# Binding a helical surface on a hemerythrin-domain protein

How does a small protein hold on to a surface where greasy side chains lie among charged ones? It has to cover the hydrocarbon, leave the charges with water or a partner, and fit without crowding. That is the problem at this site on a hemerythrin HHE cation binding domain-containing protein from Actinomycetes.

Here is the target: MTGTNVPTRRDANVEADTDAALLAIRAHHAALDHDLGNRVADVLAVVGQRHSPAGVPAIVGDTLTAWRALLTFLLDELLPHAAAEERTLYPAAAEDPHTAALVQAMVDEHRTLTELVGELKNVTDPLALATTATAVRILFTIHVHKENEYLLPALHRSGTDIAALLSSTHRLLTGGQHNDNPGDHRDEH

And here is our starting minibinder, 63 residues long: MSPIEEFVELTRRVYRERYGEDLEIDEEDLEELVRLYKMVLGLGEDPSPEELDEAINVYFDRL

This is the structural model for those sequences.
């Protein structure tokens, strides 16, 4: 290592920026997990009503609404987050021997998530809707747990500039105001 | 016409009646309408006019 590792005010600022970035990433993951959980719960609730002897047209509308709300969240929020990670956080982890194998497995999980979303777009059966939605829910929960508890701490211990990676991720997710995704927004609302 | 084409034409007619203009349907709109119709069939094989109206309302909510 060629470094002048002299403690300075700049070093204290870097540590504070890193702690803030880790908190922000965990908070964003929690928000995604919460929103996903709500959309999946709505799908499961309406599918559970498919054997009701009454209100068939209203059940159809409720099912289609819940299905579309879940798809919209997945396409406009969850998958873009995964793509941004693959352009920012994951390349940094791939360069570090301590995290390279883990991040490759997590890229594979992003591929599986994308495939499940594709399946969800094409379901024509309420049971398939419920089971595919549940698979997405569980996969994301496991995936985020690995990021929060294994990947991010390992990158932090290796000295990776997580604040810089978060800034890059944020630019990808918010710098697309003119990328023609109307009604997607994300950012604060 | 096929049943899917009939559903698309029904959607155009309902839009015209409700909003007074012709519905523009691009390729993504058509894919969405096909998905909605197929799910309606999965929920009940012989959909009633009321069930089709629910699917049309869901489609309109995205517009």
């Amino acid at each position: 290592m060629t470094g002048t590792n002299v403690p300075t005010r700049r070093d204290a600022n870097v540590e504070a920026d890193t702690d803030a970035a880790l908190l922000a990433i965990r908070a964003h993951h929690a928000a995604l997990d919460h929103d996903l959980g709500n959309r999946v719960a709505d799908v499961l609730a309406v599918v559970g009503q498919r054997h009701s002897p009454a209100g068939v047209p209203a059940i159809v509308g409720d099912t289609l609404t819940a299905w579309r709300a879940l798809l919209t969240f997945l396409l406009d929020e969850l998958l873009p987050h995964a793509a941004a990670e693959e352009r920012t956080l994951y390349p940094a982890a791939a360069e570090d021997p301590h995290t390279a194998a883990l991040v490759q497995a997590m890229v594979d999980e992003h591929r599986t998530l994308t495939e499940l979303v594709g399946e969800l777009k094409n379901v024509t059966d309420p049971l398939a809707l419920a089971t595919t939605a549940t698979a997405v829910r569980i996969l994301f929960t496991i995936h985020v747990h690995k990021e929060n508890e294994y990947l991010l701490p390992a990158l932090h211990r290796s000295g990776t500039d997580i604040a810089a990676l978060l800034s890059s991720t944020h630019r990808l997710l918010t710098g697309g105001q003119h990328n023609d995704n109307p009604g997607d927004h994300r950012d604060e609302h | 016409m096929s049943p899917i084409e009939e559903f698309v034409e029904l959607t155009r007619r309902v839009y015209r009646e409700r909003y007074g203009e012709d519905l523009e349907i691009d390729e993504e709109d058509l894919e969405e309408l096909v998905r909605l119709y197929k799910m309606v069939l999965g929920l009940g094989e012989d959909p009633s006019p009321e069930e089709l109206d629910e699917a049309i309302n869901v489609y309109f909510d995205r517009l």

Every structure and every effect on binding here is a computer prediction, with nothing measured.

At the start, the binder's helix 2 lays Leu36, Met39 and Leu43 against a patch that includes target Val60, Leu64, Trp67 and Pro126, while its Glu32 forms a salt bridge with target Arg68. Helix 3 runs past target Pro57 and Leu64. A script picks the mutations, and each design is made from, and compared with, the best so far, which we call the template.

## Helices 2 and 3

We begin with Leu43→Ile, Glu51→Leu and Ala55→Tyr, and the predicted binding outlook is negative. In the template, Leu43 rests on target Val60, Thr63 and Pro126, Glu51 meets target Pro57 and Val60, and Ala55 grazes target Leu64. The variant has no reliable placement on the target. A tyrosine may be too large for an alanine's space, but we cannot separate the three mutations.

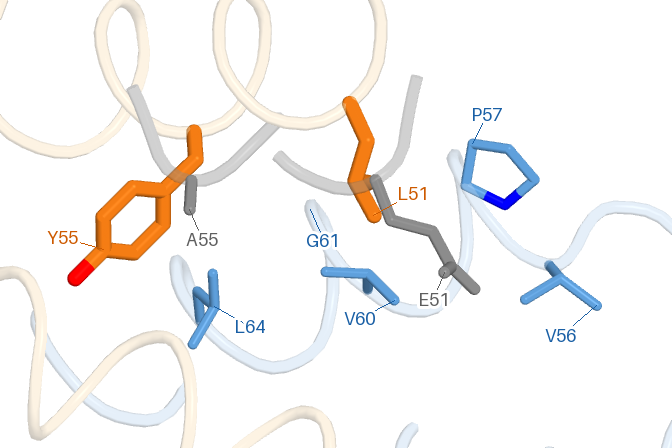
Glu51→Leu and Ala55→Tyr near target Pro57, Val60 and Leu64, with old side chains gray, new ones orange and target residues blue. The close-ups each come from a single predicted structure, whose polar contacts are dashed; the discussion ignores those that don't recur across predictions.

Next come Leu36→Gln, Lys38→Ala and Glu51→Asp, which, from what the model says, likely diminish binding a great deal. Leu36 covers target Leu64 in the template, and Lys38 just reaches target Thr124. The variant's position is uncertain. A polar amide is a poor partner for leucine, which makes Gln36 a suspect, though only one of three.

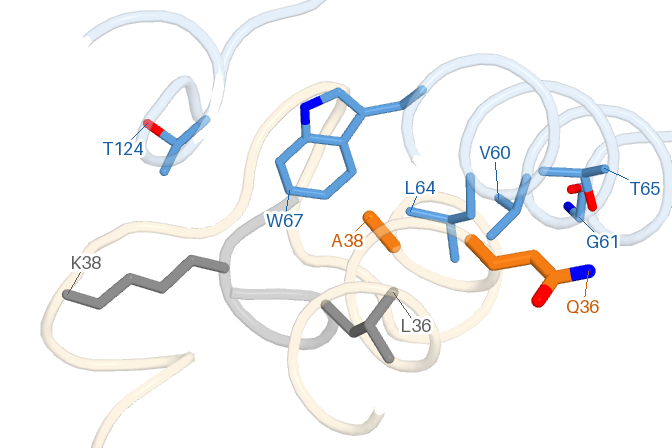
Leu36→Gln and Lys38→Ala near target Leu64, Trp67 and Thr124.

## The connecting loop and the helical face

With Glu45→Tyr alone in place, the binder is predicted to underperform the template. Glu45 sits in the loop between helices 2 and 3 and has no lasting contact with the target. The tyrosine variant finds no dependable binding mode, so the contacts offer no explanation.

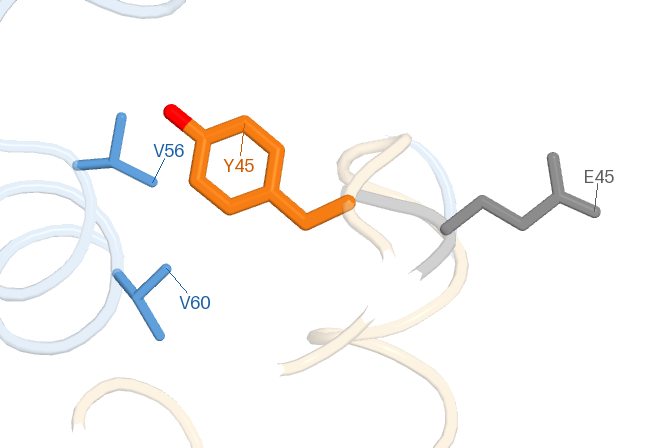
Glu45→Tyr near target Val56 and Val60.

Carrying Glu32→Ala, Leu36→Trp and Glu54→Phe, the modelled complex appears far less stable than the template's, and its arrangement is unclear. Alanine cannot keep the salt bridge to target Arg68. Meanwhile, big rings replace the side chains that touch target Leu64, Pro57 and Gly61. Lost charge pairing and crowding are both plausible causes.

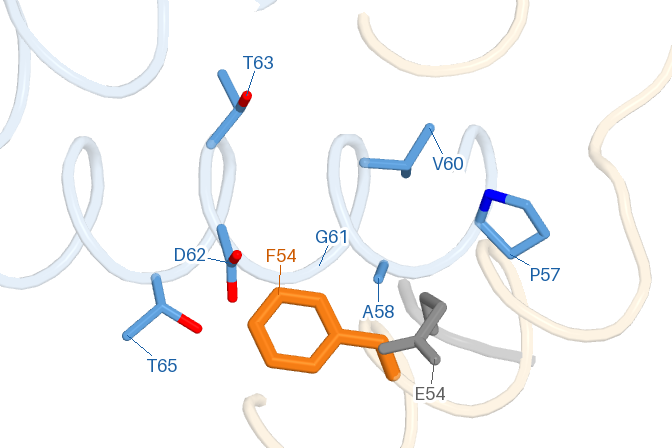
Glu54→Phe near target Pro57, Val60 and Gly61.

For Leu36→Phe, Met39→Tyr and Arg62→Ser, the computed outlook is strongly negative, with no trustworthy docking. Serine removes a positive charge from beside target Arg68, which sounds helpful, but also gives up the arginine's contact there. Met39 nestles among target Leu64, Trp67, Val123 and Thr124, where a rigid ring may not fit as a flexible chain does.

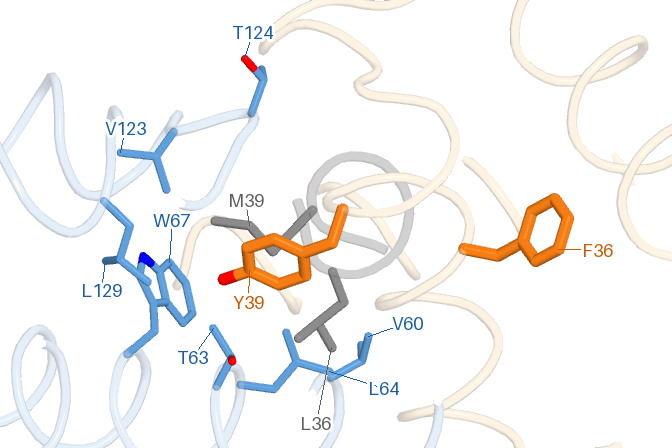
Met39→Tyr and Leu36→Phe near target Leu64, Trp67, Val123 and Thr124.

Now Val58→Ile, which the model says likely weakens binding sharply. Val58 leans on target Leu64, and a backbone hydrogen bond links it to target Arg68. One extra carbon leaves the binder without a settled position, suggesting that this arrangement has little room to spare.

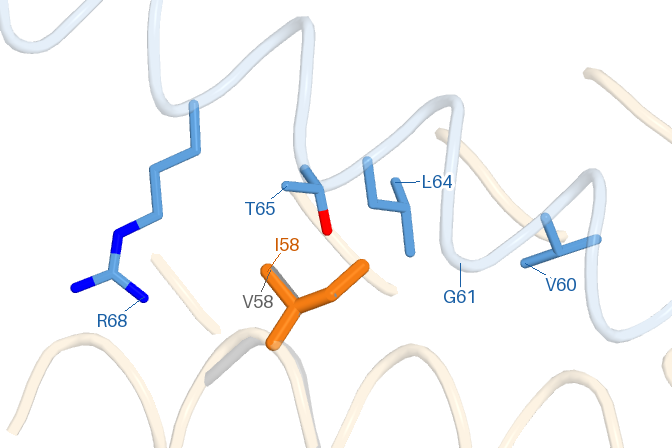
Val58→Ile near target Leu64, Thr65 and Arg68.

With Asp26→Ser, Met39→Leu and Asp61→Glu, the binder is expected to fall far short of the template, and its placement is unresolved. In the template, Asp26 makes no regular contact and Asp61 only brushes target Arg68. Met39 is the most engaged of the three, so leucine's branched shape may be the trouble, although this design does not isolate it.

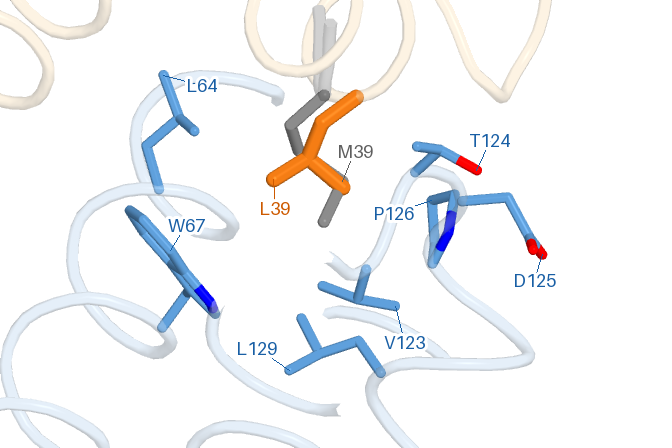
Met39→Leu among target Leu64, Trp67, Val123 and Pro126.

## Helix 2 and the target's loops

Carrying Gly42→Ala, Glu45→Tyr and Asp53→Glu, the predicted complex appears far more stable, and this design becomes the template. The binder shifts on the target. Where Gly42 hardly reached target Pro126, alanine's methyl now presses against it. Tyr45 lies against target His51, Val56 and Ile59 and hydrogen-bonds to the backbone of target Arg50 and Ser52. Position 53 stays clear of the target.

Elsewhere, binder Arg35 trades its like-charge encounter with target Lys121 for a hydrogen bond to that residue's backbone, and Met39 leaves target Leu64. Remember that the same tyrosine fared worse alone. It seems to need one or both companions, perhaps because Ala42 favors the shifted arrangement.

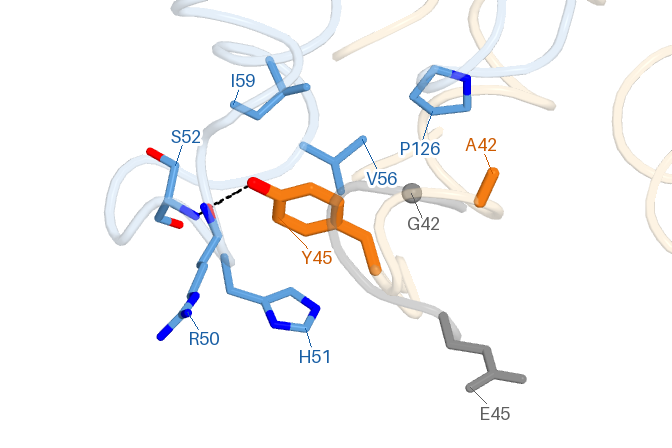
Glu45→Tyr and Gly42→Ala with target Arg50, His51, Ser52, Val56, Ile59 and Pro126.

For Met39→Glu, the predicted outlook is strongly negative. Met39 now sits in a pocket of target Trp67, Val123, Thr124, Pro126 and Leu129, and the glutamate variant cannot be placed with any assurance. The likely reason is the cost of stripping water from a carboxylate in such nonpolar surroundings.

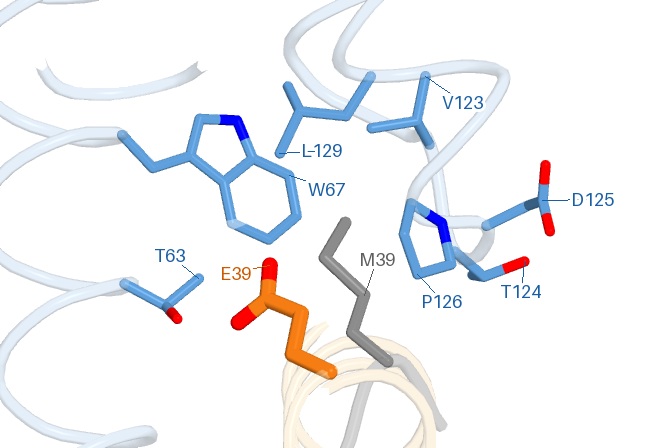
Met39→Glu among target Trp67, Val123, Thr124, Pro126 and Leu129.

## Helices 3 and 1

Then we have Glu51→Ile, Glu54→His and Ala55→Gly, which the model says likely diminish binding greatly, leaving no clear bound geometry. All three original residues border target Pro57, Glu51 only lightly, and Ala55 also touches target Val60. Glycine removes that methyl and tends to loosen a helix, but the other mutations may share the blame.

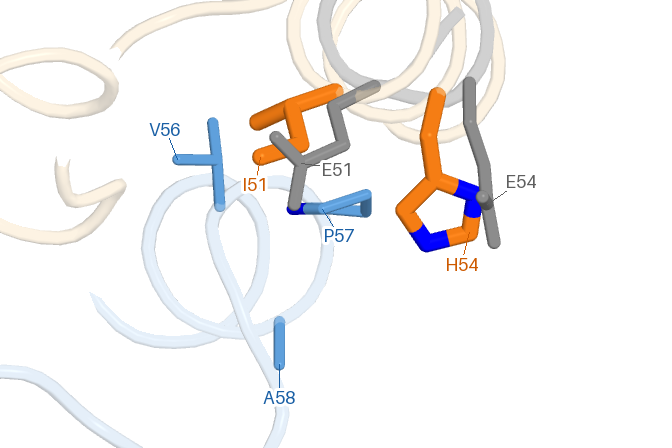
Glu54→His and Glu51→Ile near target Val56, Pro57 and Ala58.

With Ile4→Val in place, the binder is predicted to roughly match the template, which we keep. This position is in helix 1, and neither side chain has a persistent contact with the target, so a neutral result makes sense.

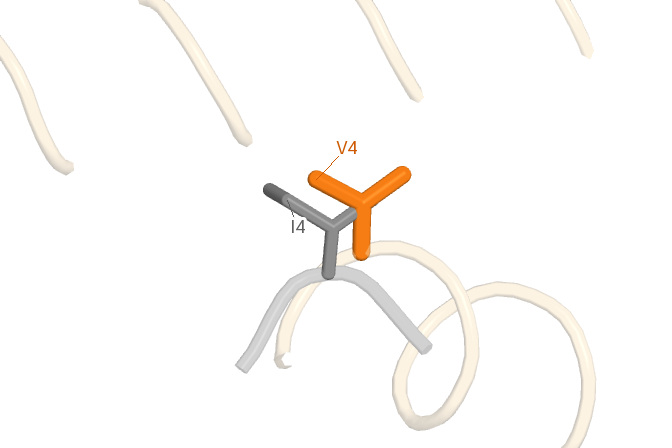
Ile4→Val, with no target residue close enough to draw.

## The connecting loop and helix 2

Carrying Tyr45→Glu, the modelled complex appears far less stable and loses its defined orientation. Glutamate cannot supply the ring that covers target Val56 and Ile59 while hydrogen-bonding to the neighboring target loop. This reversal isolates the tyrosine: it matters greatly in this template, though it did not help the starting binder.

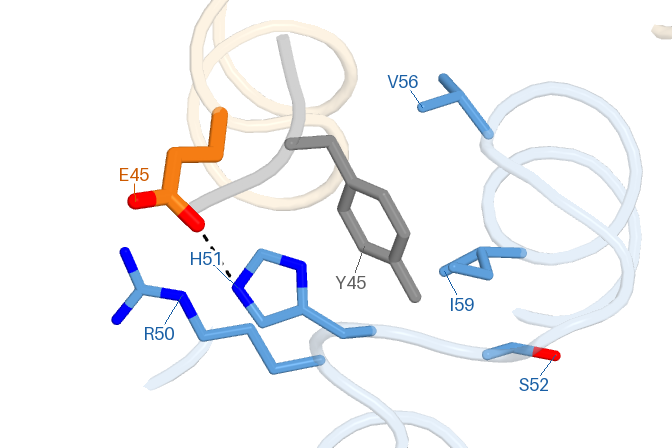
Tyr45→Glu near target Arg50, His51, Ser52, Val56 and Ile59.

For Pro47→Lys, the computed outlook is strongly negative, with no convincing placement. Pro47 sits against target Val56 and restricts the backbone of the loop that holds Tyr45. A flexible, charged lysine probably does neither job well.

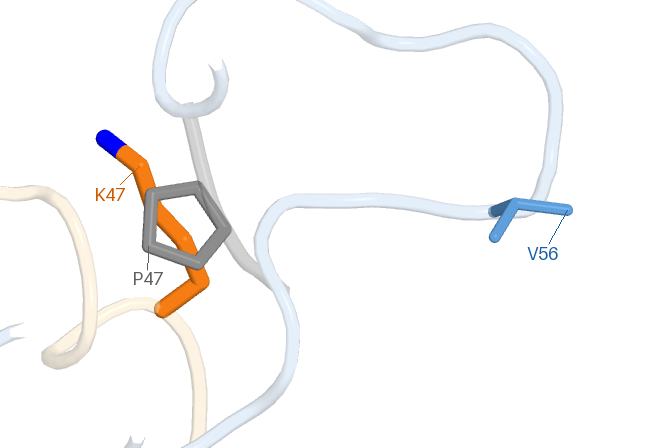
Pro47→Lys beside target Val56.

Now Leu43→Gly, which, from what the model says, likely enhances binding, so it joins the template. Leucine contacts target Val47 and Pro126, whereas glycine only skims the proline. Binder Ala42 moves from target Pro126 to Asp125, and Tyr45 gives up its hydrogen bond to target Ser52. These changes do not explain the gain, though removing bulk may let the helix settle more comfortably.

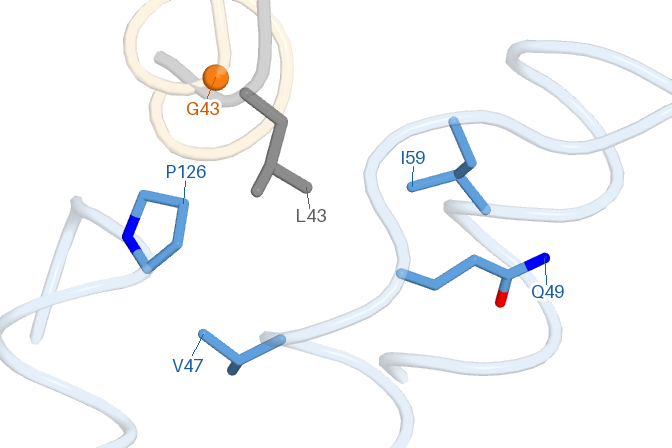
Leu43→Gly near target Val47, Gln49, Ile59 and Pro126.

With Lys38→Phe, Met39→Gly and Glu54→Asp, the binder is expected to underperform the template badly, and its position becomes uncertain. In the template, Lys38 lies along target Thr124 and Glu54 against target Pro57. Met39 fills its pocket and shares a backbone hydrogen bond with target Thr124. Glycine would leave that pocket empty, a probable cause, though not one tested alone.

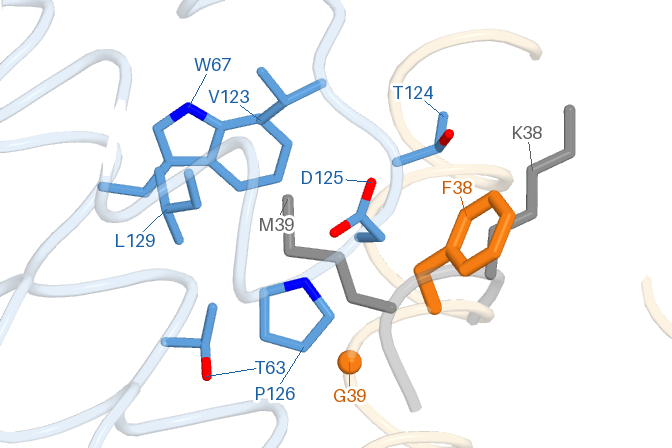
Met39→Gly and Lys38→Phe near target Trp67, Thr124, Pro126 and Leu129.

## The interface as a whole

The best design carries Gly42→Ala, Leu43→Gly, Glu45→Tyr and Asp53→Glu. It is predicted to bind far better than the starting binder, with a confidently modelled interface.

Its sequence is: MSPIEEFVELTRRVYRERYGEDLEIDEEDLEELVRLYKMVLAGGYDPSPEELEEAINVYFDRL

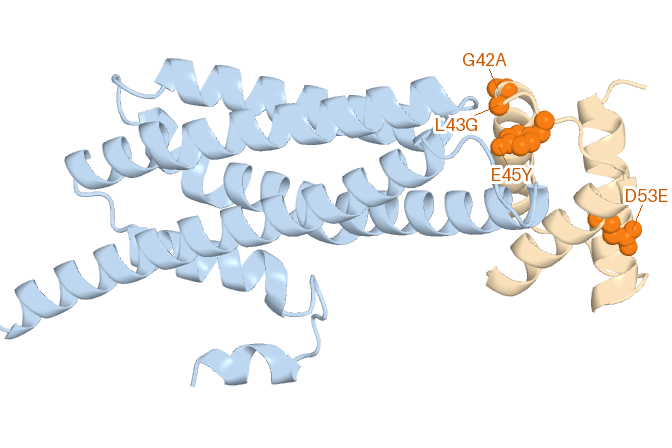
The final complex, with the target pale blue, the binder pale orange and the side chains that differ from the start as orange spheres.

So what does this target want? The predictions favor a flexible, nonpolar methionine at binder position 39, in the pocket by target Trp67 and Leu129. They favor tyrosine at 45 against target Val56 and Ile59, in the company of small residues at 42 and 43, and proline at 47.

Around these, the favored design keeps Leu36 on target Leu64, Ala55 against target Pro57 and Val60, Glu32 paired with target Arg68, and Arg35 bonded to the backbone of target Lys121. These rest on weaker evidence, since none is mutated alone.

The predictions argue against a charge at 39 or 47, against glutamate at 45 once the tyrosine is seated, and, in the starting arrangement at least, against extra bulk at 58. More tentatively, they disfavor large rings at 36, 39, 54 and 55. What they favor is a close fit, and here that can mean a smaller side chain.